Mutating a minibinder against RNA polymerase factor sigma-70

The target is RNA polymerase factor sigma-70 from Pseudomonadota.

Target sequence: MILKDVLDHSLEEIASELELSLPAVKAALHRGRTLLRQLSETSAPPAPARAVQPALLRYAQLFNAPDWDGVRAMLADDVRLDLVSRRKAAGRRDVALYFTNYAGIVGWHLVPGWLDGREVLGVYQAPGAEQPGYFVELVWREDRVVGIRDFRYVPYIAQEARFTPA

Starting binder sequence: MSPEERLEKFYNSLSPEEKSIARQVIFELVEDNFDKALEIASAKAEDGDFMVFLYEVVKVFGPKYISQFLRYLKSQ

A model of the two together, with the target as the first chain:
Amino acid sequence: MILKDVLDHSLEEIASELELSLPAVKAALHRGRTLLRQLSETSAPPAPARAVQPALLRYAQLFNAPDWDGVRAMLADDVRLDLVSRRKAAGRRDVALYFTNYAGIVGWHLVPGWLDGREVLGVYQAPGAEQPGYFVELVWREDRVVGIRDFRYVPYIAQEARFTPA
Amino acid sequence: MSPEERLEKFYNSLSPEEKSIARQVIFELVEDNFDKALEIASAKAEDGDFMVFLYEVVKVFGPKYISQFLRYLKSQ
């Protein structure tokens, strides 16, 4: 019932935006399924590598110490931060404020690993936690961090996630 | 209900396999890889509800692609 109400609202928005009747939107969604299925059948993701890149291991070690000067030294001058669903920052100065949030909190621990074939940092939010509470993805240019994507504010995406520590 | 609240409710209703696909789509949208996000979503192309879910994902994680997504749906 709740899911049906959410679905119906979204369909009405799509119909309004497309200037189509609700039946026409439903028909378009049905036709699109056939084309997208054909694309899916020609593509398969590769198996993830077992080892993560050495720079990710170093970043996690410095972050967990914590050695904030060491972490800042790994940032490129043009680094960008995306606190997903909340805010963005650019440049080492503005991005450095991100680390002060972690410096003011105890109990977190970063673990490099794999999520859905991606290298990520699993963030464990308490001692003894058995699963990450959320993830952070880094974007690299060689051994410098050019991007930080932190999913702290959308923790529901970590529910039932299969995270493989490195 | 906000788009974020609708998206969370949709997401919580997904199977573990669907959640994995959803996470991959979200990561690609955050990277500005809309074409890749659509390619990954095609794994659930038989599920019209997943396409509605993708609309909500784009509204939250890739709002600059909303017009492109809607034009894609209309061209079907």

All the structures and outcomes we discuss are computed predictions rather than measurements, and real binding may differ.

1. We begin with F27W in the binder's helix 2 and K59E in helix 4, which together are predicted to impair binding. Trp27 meets the same target residues as Phe27, namely Leu115, Arg118, Glu137 and Phe151, but binder Arg23 loses touch with Leu115. Glu59 turns a salt bridge with target Glu13 into a meeting of negative charges. Either the bulkier ring or the repulsion could be responsible.

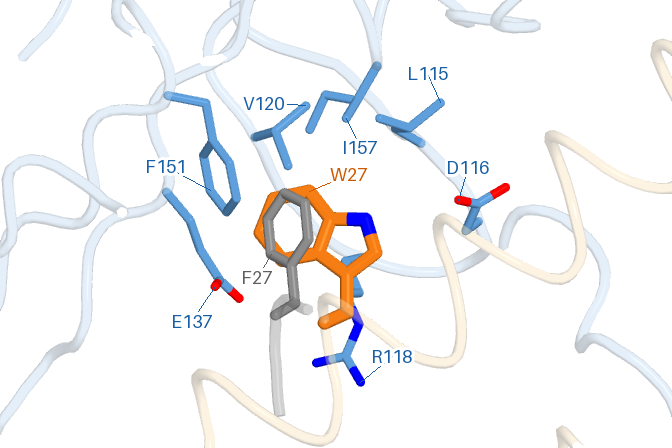
F27W beside target Leu115, Arg118, Glu137 and Phe151, with the old side chain gray, the new one orange and target residues blue. Each close-up shows one of several predicted models, with close polar atoms joined by dashes; the description keeps to bonds found in a majority of the models.

2. Pairing E8W in helix 1 with Q24K in helix 2 is also predicted to impair binding. Position 8 still rests against target Tyr156 and position 24 against target Asp116, while binder Ser20 loses its hydrogen bond to Asp116. Beyond that loss, the contacts offer little explanation. The starting design remains the parent sequence.

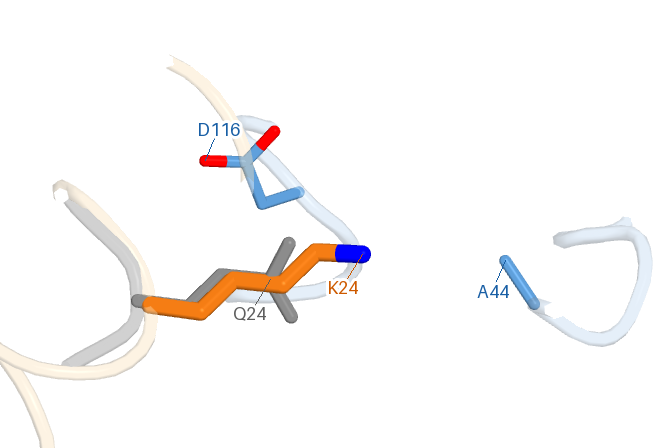
Q24K with target Ala44 and Asp116.

3. Next comes P16R, in helix 2, which is predicted to improve binding. Proline only grazes target Glu160, whereas arginine hydrogen-bonds to its backbone, and binder Lys19 gains contact with target Gln159. The longer reach and new bond seem to outweigh the nearby positive charge of target Arg162. This variant becomes the parent sequence.

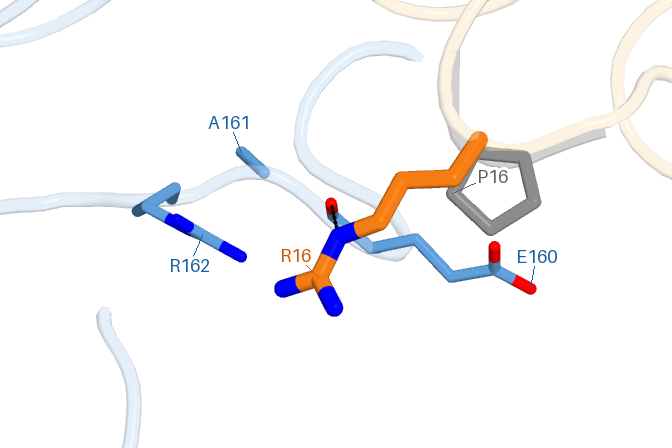
P16R with target Glu160, Ala161 and Arg162.

4. With E46S in a loop and V60I in helix 4, predicted binding is essentially unchanged. Serine gives up the salt bridge from Glu46 to target Arg37, and isoleucine, like valine, only brushes target Ser85. That salt bridge probably contributes little. Neither mutation is kept.

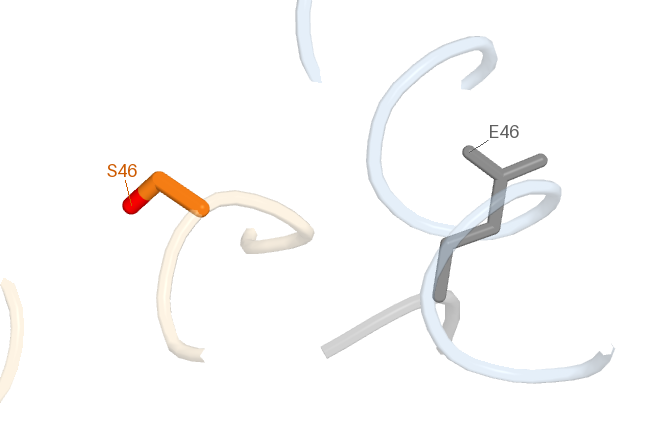
E46S, with the old binder laid onto the new pose and no target residue close enough to draw.

5. N12R in helix 1 and V30A in helix 2 leave predicted binding about the same. Arg12 turns a marginal contact with target Gln159 into a hydrogen bond. Alanine, however, hardly reaches target Val84, Arg149 and Phe151, against which Val30 sits. A gain may cancel a loss, or both may be small. We keep the parent sequence.

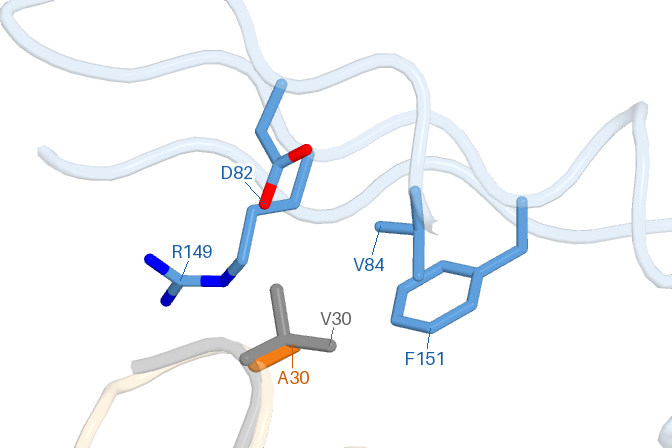
V30A with target Asp82, Val84, Arg149 and Phe151.

6. The variant combining E17D, V30S and K59R is predicted to impair binding and is dropped. Position 17, in helix 2, has no lasting target contact either way, and Arg59 preserves the salt bridge to target Glu13. Ser30 makes a backbone hydrogen bond to target Arg149 but loses valine's nonpolar packing. That is a plausible cause, although binder Val52 also loses contacts and no mutation is tested alone.

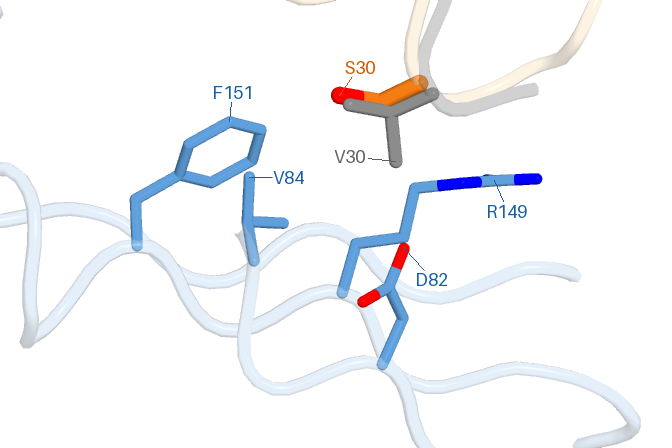
V30S with target Asp82, Val84, Arg149 and Phe151.

7. Now take L7V, K36R and Q76R, which together are predicted to improve binding. At the binder's tail, Gln76 only skims the target, while Arg76 hydrogen-bonds to the backbone of target Ala28 and Leu29 and lies against Leu29. Its own backbone bonds to target Arg31. Val7, in helix 1, keeps leucine's contact with target Tyr156, and position 36, in helix 3, still makes no stable contact. The tail changes most visibly, but we cannot separate the effects. All three mutations enter the parent sequence.

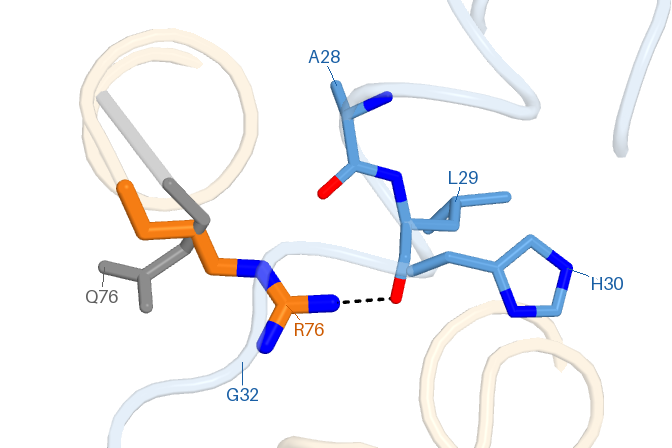
Q76R with target Ala28, Leu29, His30 and Gly32.

8. R23K, in helix 2, is predicted to impair binding. Lysine retains the salt bridge to target Asp116 and contact with target Ile157. It loses arginine's packing against target Leu115 and Ala161, along with a hydrogen bond to the Ile157 backbone. Binder Tyr11 also lets go of Ile157, and new contacts elsewhere apparently fail to compensate. This suggests that arginine's length and broad guanidinium group matter beyond its charge, and Arg23 stays.

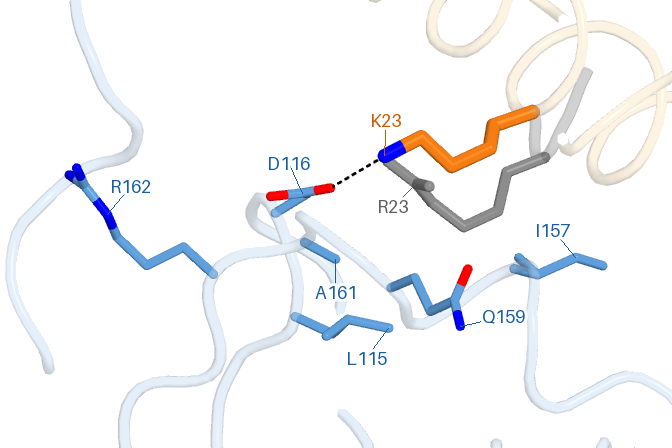
R23K with target Leu115, Asp116, Ile157 and Ala161.

9. F10H in helix 1 and Y55E in helix 4 are jointly predicted to improve binding. Phe10 lies against target Leu3, Val6 and Leu7, and Tyr55 against target Glu13 and Ile14, yet neither replacement holds any lasting contact. The binder shifts, and its Phe27 gains target Ile157. Perhaps releasing the target's N-terminal region lets helix 2 settle better, but the contacts alone do not explain the gain. Both mutations are carried forward.

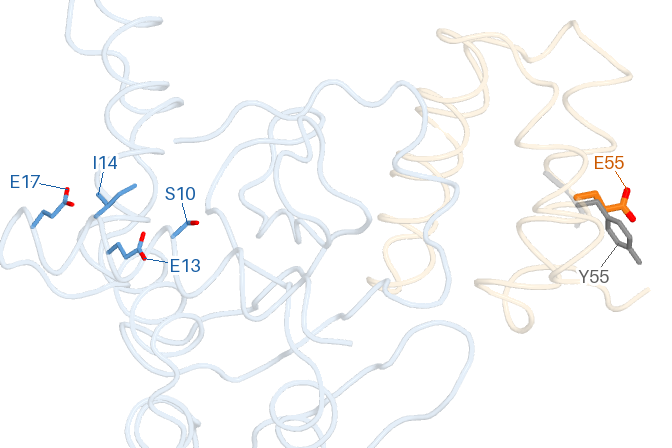
Y55E with target Ser10, Glu13, Ile14 and Glu17.

10. Y11R in helix 1, combined with E31R in helix 2, is predicted to impair binding severely. Glu31 forms salt bridges with target Arg118 and Arg149. Arg31 pairs with target Glu137 instead, but brings positive charge up against those arginines. Arg11 gains hydrogen bonds to the target backbone while losing tyrosine's packing against target Ile157, and the binder moves. Repulsion is a likely contributor, though either mutation may be costly, and neither is kept.

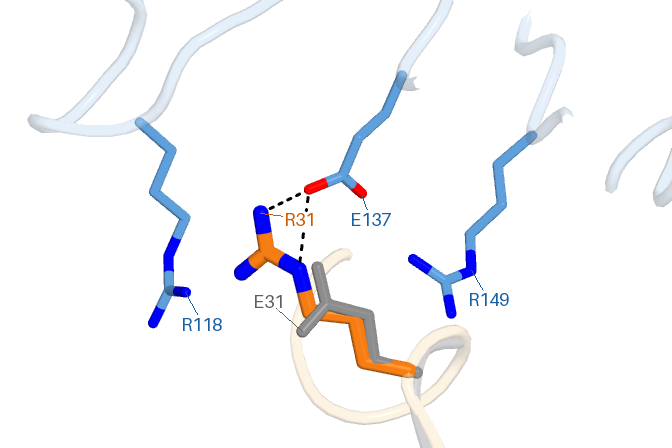
E31R with target Arg118, Glu137 and Arg149.

11. On its own, R23L is predicted to impair binding greatly. The binder can no longer be placed reliably, so we have no new contacts to read. Leucine is shorter than arginine and cannot form its salt bridge with target Asp116, which suggests that nonpolar bulk is insufficient here. The parent sequence stands.

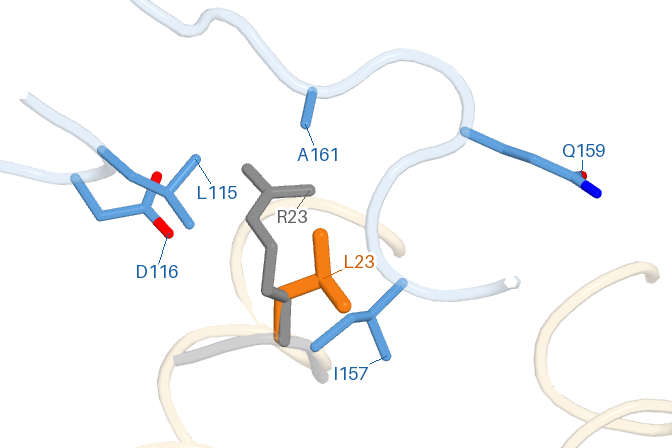
R23L laid onto the earlier design's pose, with target Leu115, Asp116, Ile157 and Ala161.

12. F27S, too, is predicted to impair binding sharply. The phenylalanine ring lies among target Leu115, Arg118, Glu137, Phe151 and Ile157, whereas serine offers just a hydrogen bond to Glu137. The binder repositions, and its Val30 loses Phe151. A small polar group apparently cannot replace that broad packing surface, so Phe27 remains.

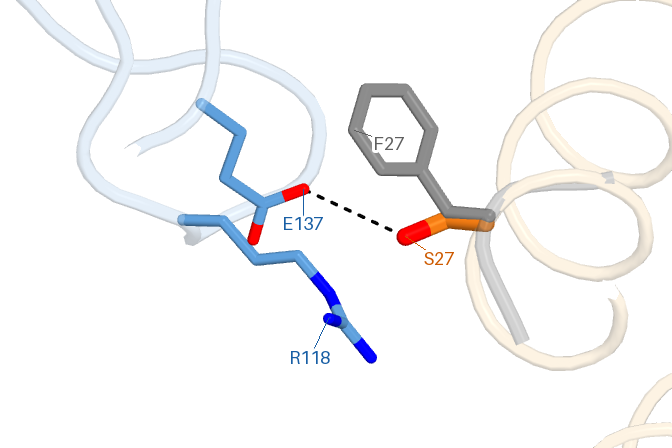
F27S with target Arg118 and Glu137, the old binder laid onto the new pose.

13. For R16F with R23E, the prediction is heavily impaired binding, and we discard the variant. No dependable arrangement of the complex emerges. In the parent sequence, Arg16 rests against target Glu160 and Arg23 pairs with target Asp116. Removing both positive charges, and putting a negative one near Asp116, probably suits this acidic surface poorly.

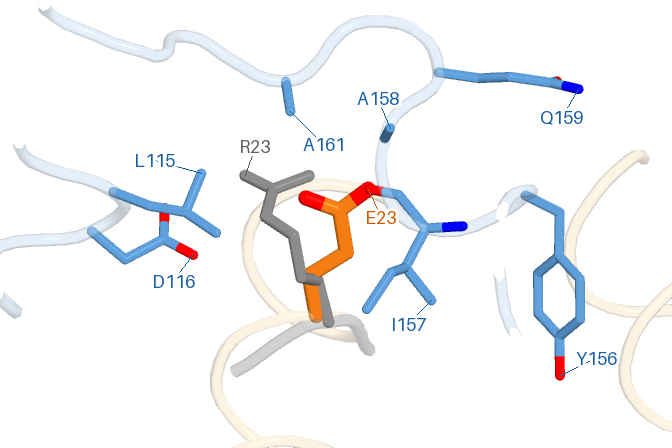
R23E laid onto the earlier design's pose, with target Leu115, Asp116, Ile157 and Ala161.

14. Together, E8K, R16Y and R23Q are predicted to impair binding strongly, and none is retained. The binder's placement is again uncertain. Glutamine can form hydrogen bonds but lacks the charge to pair with target Asp116, consistent with the other results at position 23. Disturbing the contacts of Glu8 with target Tyr156 and Arg16 with target Glu160 may add to the cost.

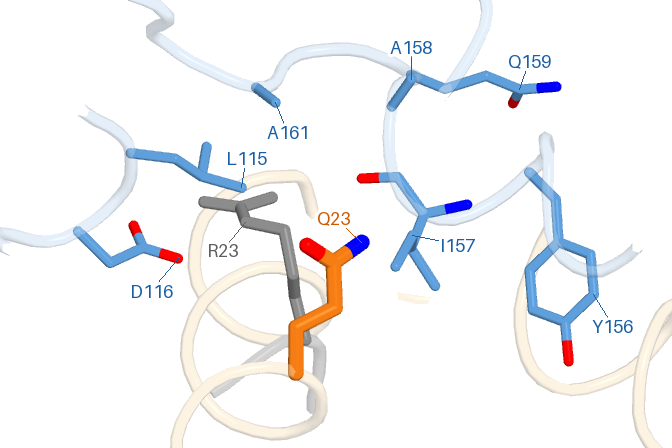
R23Q laid onto the earlier design's pose, with target Leu115, Asp116, Tyr156 and Ile157.

15. I26A and E28D, both in helix 2, are predicted to impair binding by a wide margin. Their own contacts hardly explain it: position 26 remains at the fringe of target Phe151 and Ile157, and Asp28 keeps the salt bridge to target Arg118. The binder does shift, however, separating its Asn12, Arg16 and Phe27 from target Gln159, Glu160 and Ile157, respectively. The shorter side chains may seat the helix differently. We stay with the parent sequence.

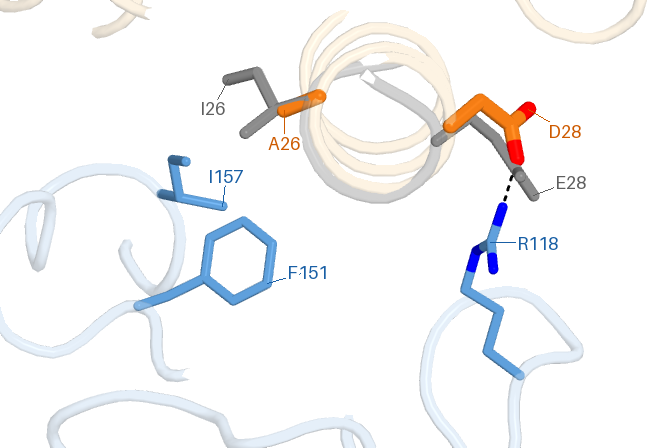
I26A and E28D with target Arg118, Phe151 and Ile157, the old binder laid onto the new pose.

16. Q24M makes little difference to predicted binding and is not adopted. Methionine lies against target Asp116 as glutamine does, although the binder shifts. This contact does not seem to need glutamine's polar amide.

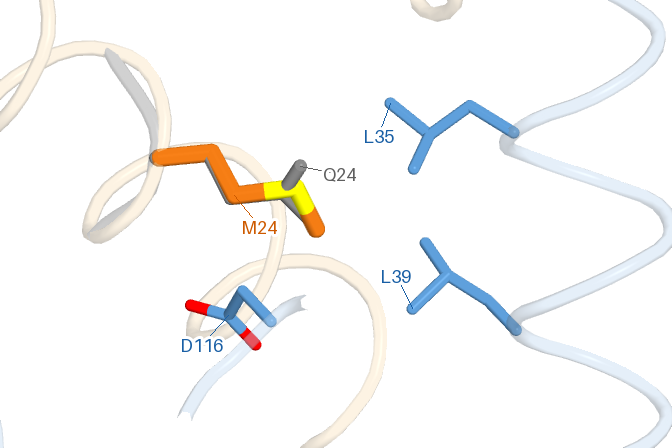
Q24M with target Leu35, Leu39 and Asp116, the old binder laid onto the new pose.

17. A variant carrying K19Y, R23Q and E31I, all in helix 2, is predicted to impair binding drastically and is set aside. The original residues form salt bridges: Lys19 with target Glu160, Arg23 with target Asp116, and Glu31 with target Arg118 and Arg149. The replacements are all uncharged, which plausibly explains why no reliable complex appears, though we cannot apportion the loss.

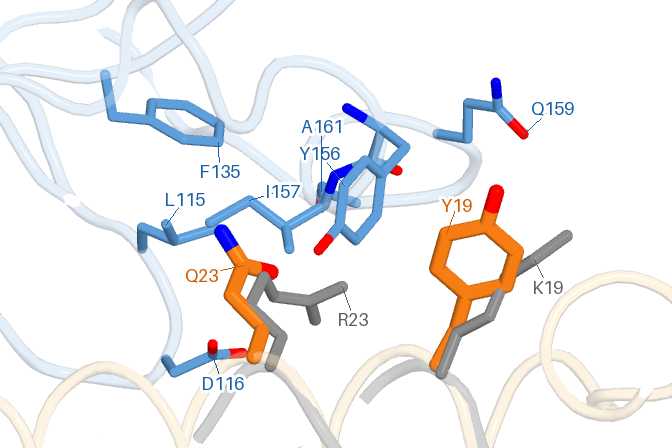
R23Q and K19Y laid onto the earlier design's pose, with target Leu115, Asp116, Ile157 and Gln159.

18. With E4H, in helix 1, predicted binding stays about level. Glu4 scarcely reaches target Ser85 and Tyr156, while histidine hydrogen-bonds to both and leans on the tyrosine. Added contacts evidently need not bring a predicted gain, and the parent sequence is unchanged.

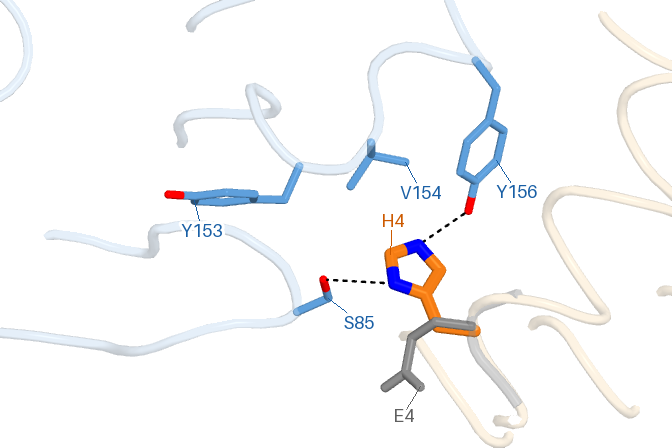
E4H with target Ser85, Tyr153, Val154 and Tyr156.

The best design overall is variant 9, which carries L7V, F10H, P16R, K36R, Y55E and Q76R. It is predicted to bind far better than the starting design, and its interface is modelled with confidence.

Final binder sequence: MSPEERVEKHYNSLSREEKSIARQVIFELVEDNFDRALEIASAKAEDGDFMVFLEEVVKVFGPKYISQFLRYLKSR

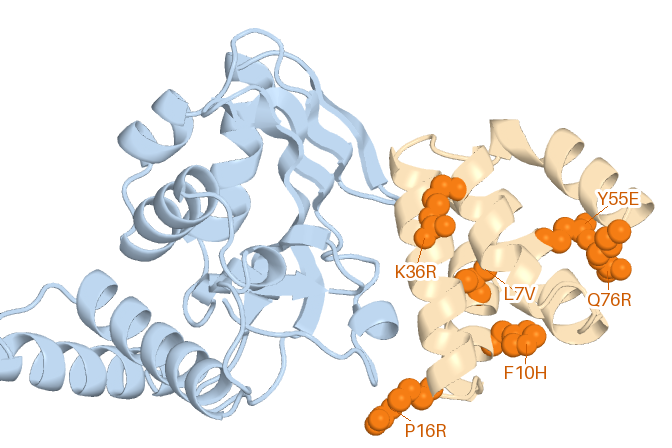
The final complex, with the target pale blue, the binder pale orange and side chains that differ from the start as orange spheres.

So what does this target want from a binder? The predictions favor an interface centered on helix 2, with the clearest evidence at positions 23 and 27. Arginine at 23 combines a salt bridge to target Asp116 with packing against target Leu115, Ile157 and Ala161. Phenylalanine at 27 covers the nonpolar patch formed by target Leu115, Phe151 and Ile157.

Around that center, the favored design matches charges: binder Arg16 and Lys19 meet target Glu160, while binder Glu28 pairs with target Arg118, and binder Glu31 with target Arg118 and Arg149. Of these, only Arg16 is tested in isolation. In helix 1, Val7, Glu8 and Tyr11 gather around target Tyr156, and Asn12 hydrogen-bonds to target Gln159. The binder's nonpolar Val30 and Phe61 cover target Val84. Contacts with the target's N-terminal region, including those Arg76 makes when introduced, are absent from the final interface and appear dispensable.

The predictions argue against replacing Arg23, even with lysine, and against a small polar residue at 27. With less certainty, because the mutations come in combinations, they also disfavor tryptophan at 27, serine at 30, positive charge at 31, and shortening Ile26 and Glu28 together.